# Antibody edits at the surface of a Synechocystis carboxymethylenebutenolidase

The surface this antibody Fv covers on the putative carboxymethylenebutenolidase from Synechocystis sp. is a helix rich in charged residues, beside loops that mix hydrophobic and polar side chains. All structures and binding outcomes here are computed predictions, not experimental measurements.

Target sequence: MTVDIKTTLVTIPNQNLQIAGYLAEPVAVGQYPVVIVIQEIFGVNSHIRDVTERVAKEGYVAIAPAIYQRQAPGFEEGYTPEGIEAGRKLKDQTSSAEILSDLEATIAYAQTLPNVKPEEVGLIGFCFGGWIVYLGASLPTVKATASFYGAGIPHWAPGTAEPPITYTDKIQGTLYAFFGLEDTSIPMADTEQIEQALTKYQVNHKIFRYPGADHGFFCDQRASYNAEAAADAWQKVKQLFQTELK

Starting Fv: VH: QVQLVQSGAEVKKPGSSVKVSCKASGGTFSDYTINWVRQAPGQGLEWMGGIIPIFGTANYAQKFQGRVTITADKSTSTAYMELSSLRSEDTAVYYCARDKYDIWSGYEGMDVWGQGTTVTVSS VL: QSVLTQPPSASGTPGQRVTISCSGSSSNIGSDTVNWYQQLPGTAPKLLIYDNNQRPSGVPDRFSGSKSGTSASLAISGLQSEDEADYYCAAWDDSLSGVVFGGGIKLTVL

This is the structural model for those sequences.
Amino acid sequence: MTVDIKTTLVTIPNQNLQIAGYLAEPVAVGQYPVVIVIQEIFGVNSHIRDVTERVAKEGYVAIAPAIYQRQAPGFEEGYTPEGIEAGRKLKDQTSSAEILSDLEATIAYAQTLPNVKPEEVGLIGFCFGGWIVYLGASLPTVKATASFYGAGIPHWAPGTAEPPITYTDKIQGTLYAFFGLEDTSIPMADTEQIEQALTKYQVNHKIFRYPGADHGFFCDQRASYNAEAAADAWQKVKQLFQTELK
Amino acid sequence: QVQLVQSGAEVKKPGSSVKVSCKASGGTFSDYTINWVRQAPGQGLEWMGGIIPIFGTANYAQKFQGRVTITADKSTSTAYMELSSLRSEDTAVYYCARDKYDIWSGYEGMDVWGQGTTVTVSS
Amino acid sequence: QSVLTQPPSASGTPGQRVTISCSGSSSNIGSDTVNWYQQLPGTAPKLLIYDNNQRPSGVPDRFSGSKSGTSASLAISGLQSEDEADYYCAAWDDSLSGVVFGGGIKLTVL
Repeated sequence: MTVDIKTTLVTIPNQNLQIAGYLAEPVAVGQYPVVIVIQEIFGVNSHIRDVTERVAKEGYVAIAPAIYQRQAPGFEEGYTPEGIEAGRKLKDQTSSAEILSDLEATIAYAQTLPNVKPEEVGLIGFCFGGWIVYLGASLPTVKATASFYGAGIPHWAPGTAEPPITYTDKIQGTLYAFFGLEDTSIPMADTEQIEQALTKYQVNHKIFRYPGADHGFFCDQRASYNAEAAADAWQKVKQLFQTELK
Repeated sequence: QVQLVQSGAEVKKPGSSVKVSCKASGGTFSDYTINWVRQAPGQGLEWMGGIIPIFGTANYAQKFQGRVTITADKSTSTAYMELSSLRSEDTAVYYCARDKYDIWSGYEGMDVWGQGTTVTVSS
Repeated sequence: QSVLTQPPSASGTPGQRVTISCSGSSSNIGSDTVNWYQQLPGTAPKLLIYDNNQRPSGVPDRFSGSKSGTSASLAISGLQSEDEADYYCAAWDDSLSGVVFGGGIKLTVL
């Protein structure tokens, strides 16, 4: 059952940085858990804004921070060769420490909102955002994480940082990871390493693998969209947040 | 081992169109950029455009905008380049080439090239 | 006129080191990686160097690439007669939103 929402462009302070954010929230008076929605390499584009609204319609305060605020304020691209080139360059210029700091700032900002339940934080992210929310799940305030086709979790980080898999022992919340079996950016072995790490450190988790689904299968604005996988994954996300965010 | 196999040579009249196919065998091409590059006799390489099959979007060199259409069919692992309003200057060898463009890991360049398709435009 | 500038020809003798240049701009080589292609007569191009200085499997280590600012170089050490070919640099160009090639350089081995 969905609810009426409103959307607002906001500014999330983090020390000297003013991070642009897309906020979607129920219009009805109440106290709602917060869900942070994390972009792909393309910025907070029409797809990420749509997901932010979908989360809010399920009864959450949803906020999408601009991960590229330091590198390219206002960056937004579509699903084109030039968009991929620009977005990939920006991804490689990010810093894990700055991403974690910006996630903490986003949580702190959300806690200033009068309609947000304190201590009820969820994460959802796609591709690069799937990588980011896995890393962000290590933050102690995060109760639920939905990581979609997060590439490089076992073996990549910008600069000389450690990959997100090395933070698995710090994850206290529940983590659902979603992968397409046709996704060549994420070999089967990577998904197995992730599952082994989550099991080793006794993280409450589920791994969903979708036959016939490719990278970006959740995005209905791309040729890779897989309606069956996307619908199933969305049901799993709703269940995760309903169970873990109260 | 991936190979790109192109359709055969074509002789065309000015004003007509040509559609060249490029089929990947020994693997899939949906996770690559498929580029079209032509070479007129005695001339250098000229990029015409490319398509990323996972996104279903193409881009084109400005010189060919409006005359070229690049498409892909994931079910058959085949890309197509159609060039319309042909003129004698379009006589060339047309190559398809894959570029491993993993949005995550970066480039390996155009590492697999088709054998080329000769298109001759004469009246 | 090509967006990337290469000299039209170069020559060397067997055993020599030859350097082939490629000049671009901030919208291409200055902001993106450079690839190099070798084309033997009558054949399709072959990837020789990618990501400025990486060699694909099967390319000998006597081929090396480098990039500085808006210029790139391909070096061939221990020149051999089979290296006689045309060589093209290539890069993505942000302002043109596409791939650009150099005009090609014909290397002659004397």

Numbering runs sequentially along each chain. Binder residues and edits carry VH or VL; unlabelled residues belong to the target.

## 1. VH Asp31Ser/Phe55Tyr/Glu108Ser

VH Phe55, in CDR-H2, rests against Tyr79, Ile84 and Arg222, while VH Asp31 and VH Glu108 have no steady partner. As for these edits, the binder ends up with better predicted binding, and all three are kept.

VH Ser31 hydrogen-bonds to Thr184, VH Tyr55 adds Ser224 and a backbone bond with Ala223, and VH Ser30 reaches Asp214. Shedding negative charge near Asp214 may help, though no edit is isolated.

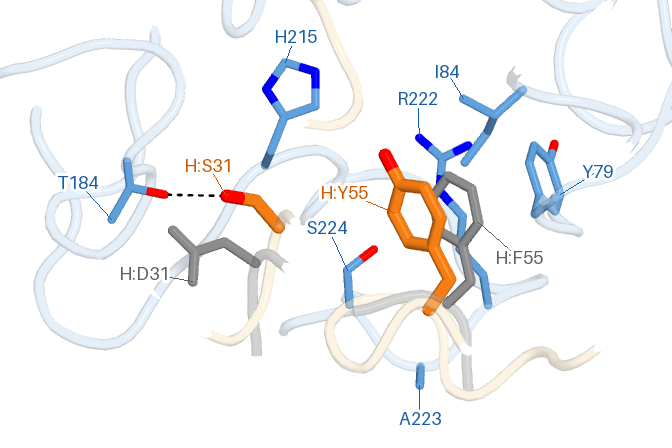
VH Phe55Tyr/Asp31Ser, with old side chains gray, new ones orange, and target residues including Tyr79, Thr184 and Arg222 blue. The close-ups each come from a single predicted structure, whose polar contacts are dashed; some don't hold up in repeat predictions, and the text doesn't count them.

## 2. VH Ile54Met/Tyr55Phe

VH Ile54 lies against Asp214, His215 and Ser224, and both it and VH Tyr55 make backbone bonds to the target. This variant is predicted to bind worse than the best design so far and is dropped.

No reliable pose emerges, so contacts cannot explain the loss. Flexible methionine may fit less snugly than branched isoleucine.

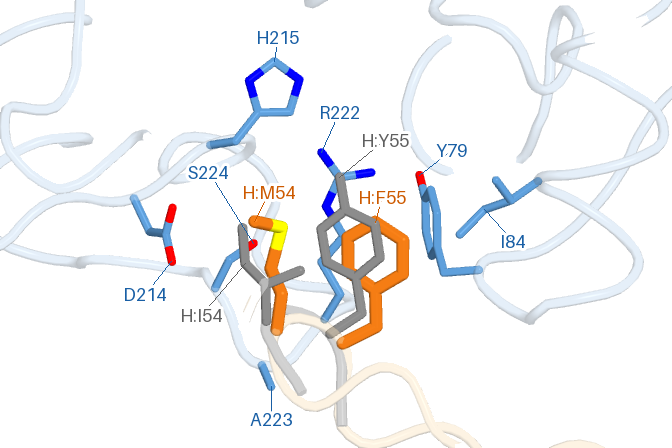
VH Tyr55Phe/Ile54Met with Tyr79, Asp214, His215 and Ser224.

## 3. VH Gly50Phe and VL Ser31Trp/Ser97His

VH Gly50 grazes Pro81, VL Ser31 grazes Lys89, and VL Ser97 sits against Glu82. Where these edits are made, predicted affinity falls sharply, and none is kept.

The pose is uncertain, but three new rings facing the helix could well crowd it.

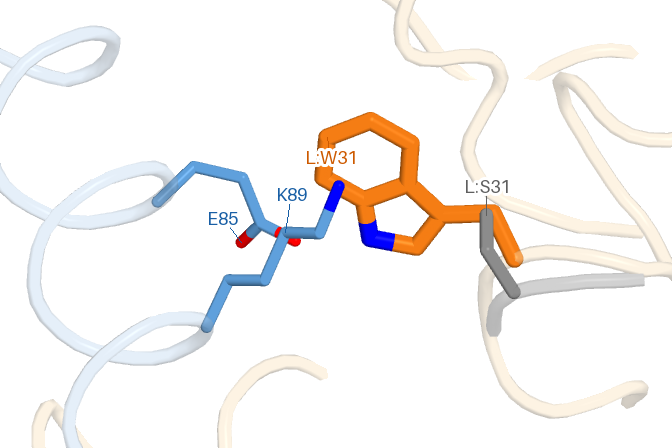
VL Ser31Trp with Glu85 and Lys89, the old binder superimposed on the new pose.

## 4. VH Ile52Val/Tyr55Asn/Trp104Val/Ser105Trp

VH Ile52 covers Pro81 and Ile84 beside VH Tyr55. In CDR-H3, VH Trp104 contacts Lys91, Cys127, Phe128, Ala151 and Trp156, and VH Ser105 brushes Arg88. As for this set, the modelled binder ends up binding worse, so it is discarded.

The Fv cannot be placed confidently. Removing two well-packed rings plausibly costs more than the new tryptophan returns.

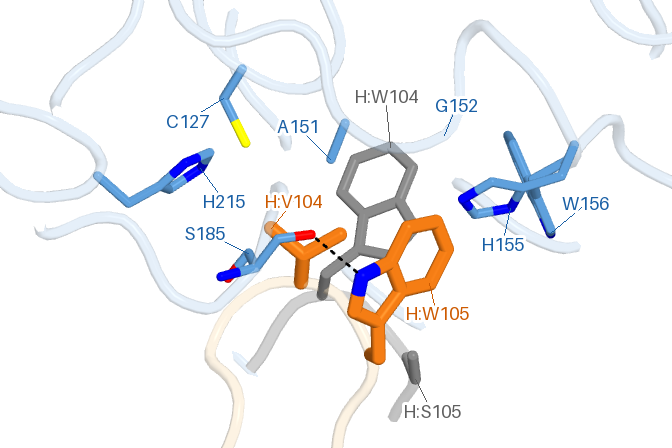
VH Trp104Val/Ser105Trp with Cys127, Ala151 and Trp156.

## 5. VH Thr33Tyr/Tyr55Phe/Ile103Phe/Tyr107Trp

VH Thr33 touches Pro81, and VH Tyr55 and VH Ile103 share Ile84. The backbones of VH Ile103 and VH Tyr107 bond to Arg88 and Glu85, respectively. This variant is predicted to bind far better and becomes the best design so far.

VH Phe103 spans Ile41, Ile84, Cys127 and His215, and VH Phe55 picks up Phe42. VH Tyr33 stays on Pro81, while VH Trp107 only skims the helix. Fuller hydrophobic packing is the likely gain, but the four edits cannot be separated.

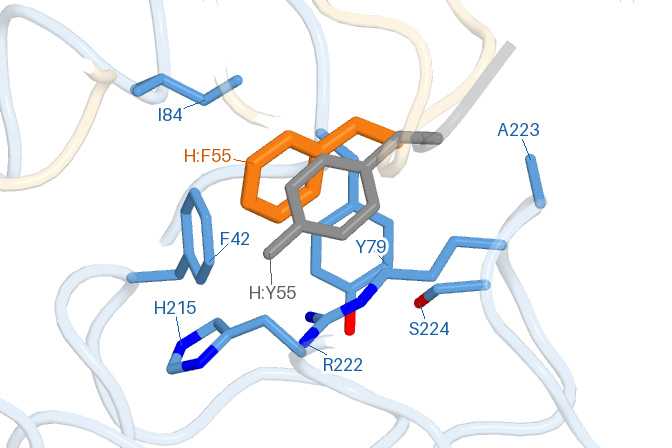
VH Tyr55Phe with Phe42, Tyr79, Ile84 and Arg222.

## 6. VH Gly27Tyr/Ser30Thr/Trp107Tyr

VH Gly27 has no steady contact, VH Ser30 bonds to Asp214, and VH Trp107 skims Glu85 and Arg88. Where these edits are made, computed affinity drops steeply, and the variant is set aside.

VH Thr30 keeps the bond, VH Tyr107 settles against Glu85, and VH Tyr27 finds no partner. These contacts do not explain so large a loss; perhaps CDR-H1 needs glycine's backbone freedom.

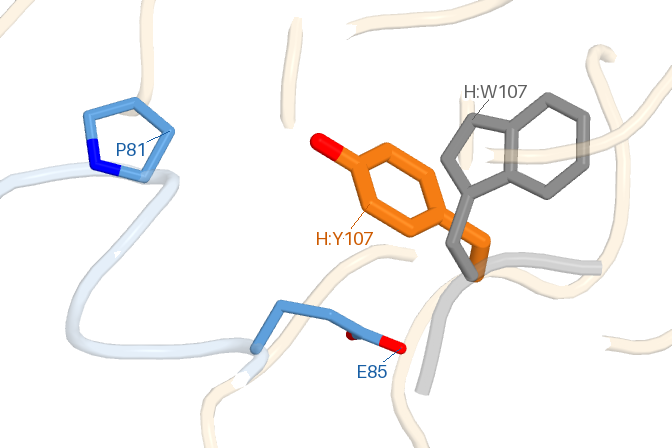
VH Trp107Tyr with Pro81 and Glu85.

## 7. VH Thr57Asn/Tyr101Thr/Trp107Tyr

VH Thr57 rests on Thr80, VH Tyr101 has no steady partner, and VH Trp107 lightly touches the helix. As for this trio, predicted binding ends up worse, and nothing carries forward.

VH Asn57 adds Tyr79 and VH Tyr107 meets Glu85, but VH Asp102 loses its hydrogen bond to Ser185. That loss may outweigh the added contacts.

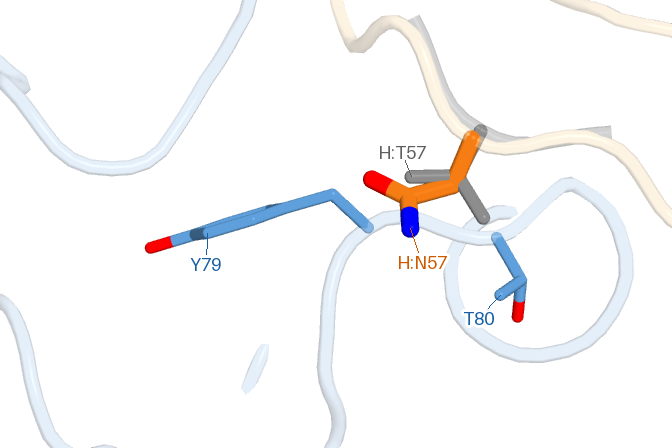
VH Thr57Asn with Tyr79 and Thr80.

## 8. VH Ser30Arg/Tyr33Val/Gly50Tyr/Phe55Met

VH Ser30 bonds to Asp214, VH Tyr33 and VH Gly50 border Pro81, and VH Phe55 nestles among Phe42, Tyr79, Ile84 and Arg222. This variant is expected to bind far worse and is rejected.

There is no dependable pose. Both variants with a ring at VH position 50 fare very poorly, suggesting little room there, although each carries other edits.

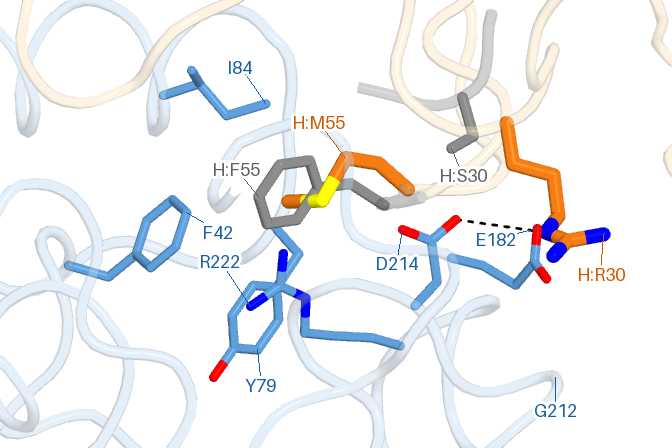
VH Phe55Met/Ser30Arg with Phe42, Tyr79, Asp214 and Arg222.

## 9. VH Ser31Asn/Tyr101Thr/Trp104Phe/Trp107Tyr and VL Val99Tyr

VH Ser31 bonds to Thr184, VH Trp104 fills the pocket around Cys127, and VH Trp107 grazes the helix. VH Tyr101 and VL Val99 lack steady contacts. Where these five edits are made, predicted affinity climbs, and all are kept.

VH Asn31 bonds to Ser185, VH Tyr107 to the Pro81 backbone, and VH Asn59 to Glu82. VH Phe104 retains Lys91, Cys127 and Ala151. The new hydrogen bonds may more than offset the packing lost at Phe128 and Trp156.

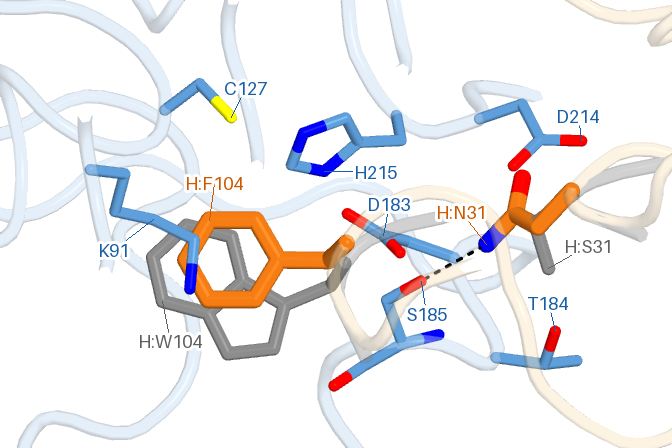
VH Trp104Phe/Ser31Asn with Lys91, Cys127, Thr184 and Ser185.

## 10. VH Phe55Trp

VH Phe55 contacts Phe42, Tyr79, Ile84 and Arg222, with a backbone bond to Ala223. As for VH Phe55Trp, the modelled binder ends up binding far worse, so phenylalanine stays.

Tryptophan keeps those packing partners and adds Thr80, but the Ala223 bond disappears, as do CDR-H1 contacts with Thr184, Ser185 and Asp214. The larger ring probably levers the binder away from these loops.

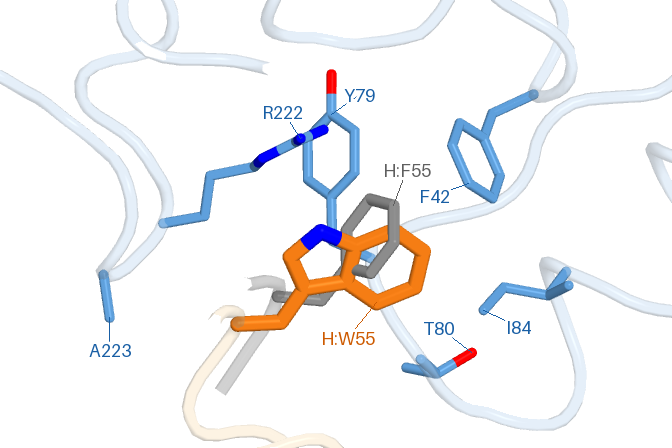
VH Phe55Trp with Phe42, Tyr79, Thr80, Arg222 and Ala223.

## 11. VH Thr57Ser/Phe104Tyr

VH Thr57 touches Thr80, and VH Phe104 touches Lys91, Cys127 and Ala151. This variant is predicted to bind slightly better and becomes the best design so far.

VH Ser57 keeps Thr80, while VH Tyr104 adds Ile41 and Phe128. A better-filled pocket could explain the small gain, though either edit may contribute.

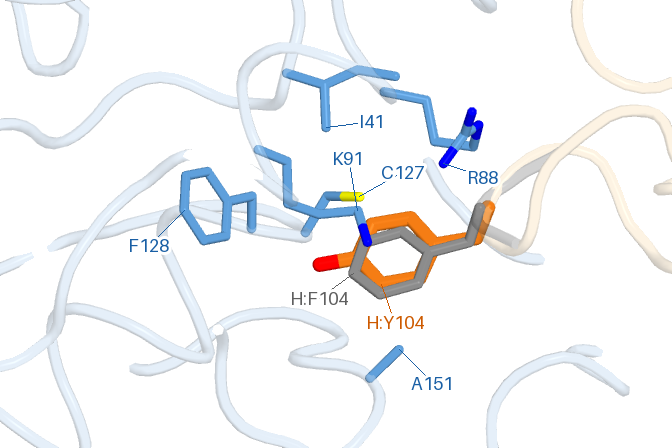
VH Phe104Tyr with Ile41, Lys91, Cys127, Phe128 and Ala151.

## 12. VH Asn59Trp

VH Asn59 lies against Pro81 and hydrogen-bonds to Glu82. Where tryptophan replaces it, computed affinity plunges, and asparagine is retained.

The indole still touches Pro81 but makes no bond to Glu82. VH Tyr33 also loses Pro81, and VH Tyr107 its bond to that backbone, so the bulk seems to disrupt a closely fitted cluster.

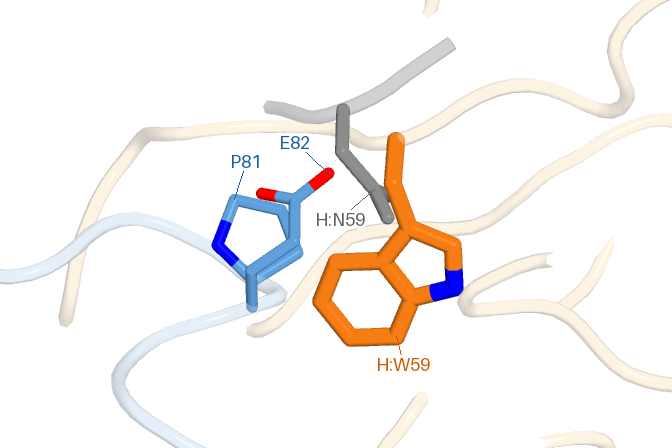
VH Asn59Trp with Pro81 and Glu82.

## 13. VH Thr28Arg/Ser57Thr

VH Thr28 rests on Thr184 and VH Ser57 on Thr80. As for this pair, predicted binding ends up about the same, and the best design so far stands.

Both replacements keep the same partners, suggesting that these positions allow some latitude.

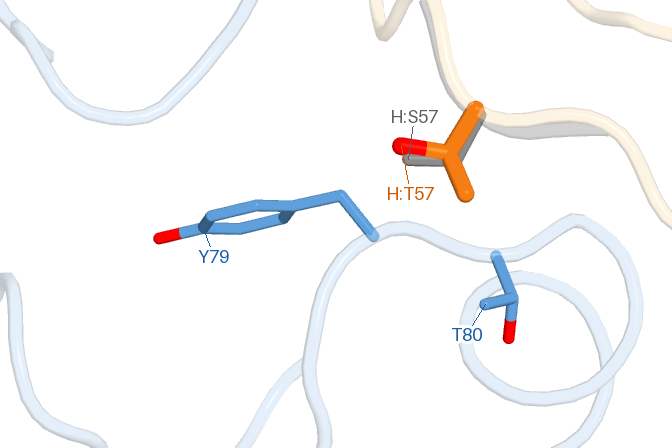
VH Ser57Thr with Tyr79 and Thr80.

## 14. VH Phe103Tyr

VH Phe103 sits among Ile41, Ile84 and His215. The tyrosine variant is predicted to bind worse and is not kept.

It gains a hydrogen bond to His215 but loses Ile41, while VH Asp102 loses its bond to Ser185 and VH Tyr104 leaves Phe128. Accommodating the hydroxyl probably shifts CDR-H3 at a cost that one new bond cannot repay.

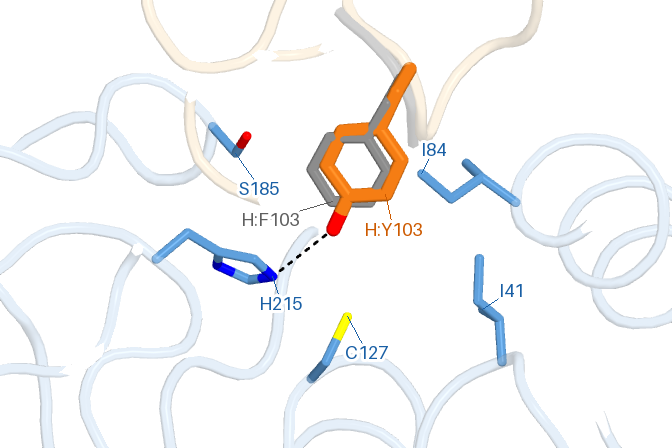
VH Phe103Tyr with Ile41, Ile84, Ser185 and His215.

## The final design and what the target wants

The overall best is variant 11, predicted to bind far better than the starting Fv. Its net edits are VH Asp31Asn/Thr33Tyr/Thr57Ser/Tyr101Thr/Ile103Phe/Trp104Tyr/Glu108Ser and VL Val99Tyr.

Final Fv: VH: QVQLVQSGAEVKKPGSSVKVSCKASGGTFSNYYINWVRQAPGQGLEWMGGIIPIFGSANYAQKFQGRVTITADKSTSTAYMELSSLRSEDTAVYYCARDKTDFYSGYSGMDVWGQGTTVTVSS VL: QSVLTQPPSASGTPGQRVTISCSGSSSNIGSDTVNWYQQLPGTAPKLLIYDNNQRPSGVPDRFSGSKSGTSASLAISGLQSEDEADYYCAAWDDSLSGYVFGGGIKLTVL

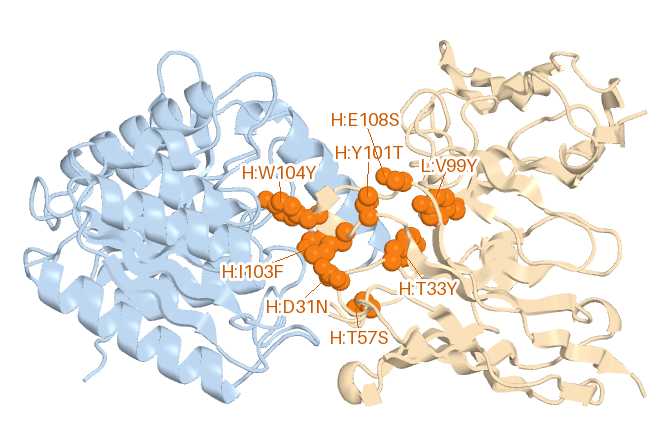
The final complex, with the target pale blue, the binder pale orange, and side chains that differ from the start as orange spheres.

The predictions favor an aromatic core of carefully matched size: phenylalanines at VH positions 55 and 103 around Ile84, and a ring at VH position 104 near Cys127, with tyrosine in the best combination. Branched VH Ile52 and VH Ile54 flank this core.

Around it they favor short polar side chains: VH Ser30 for Asp214, VH Asn31 for Thr184 and Ser185, VH Asp102 for Ser185, and VH Asn59 for Glu82. VH Tyr33 and VH Tyr107 cover Pro81. VL Trp92 lies along the helix, and VL Asp32 and VL Asp94 form salt bridges with Lys89, though these three are never varied.

The clearest things to avoid are tryptophan at VH positions 55 and 59 and tyrosine at VH position 103, each tested alone. Rings replacing VH Gly27 or VH Gly50 are also suspect, though seen only in combinations. In these predictions, a new contact rarely pays if it displaces the hydrogen bonds already in place.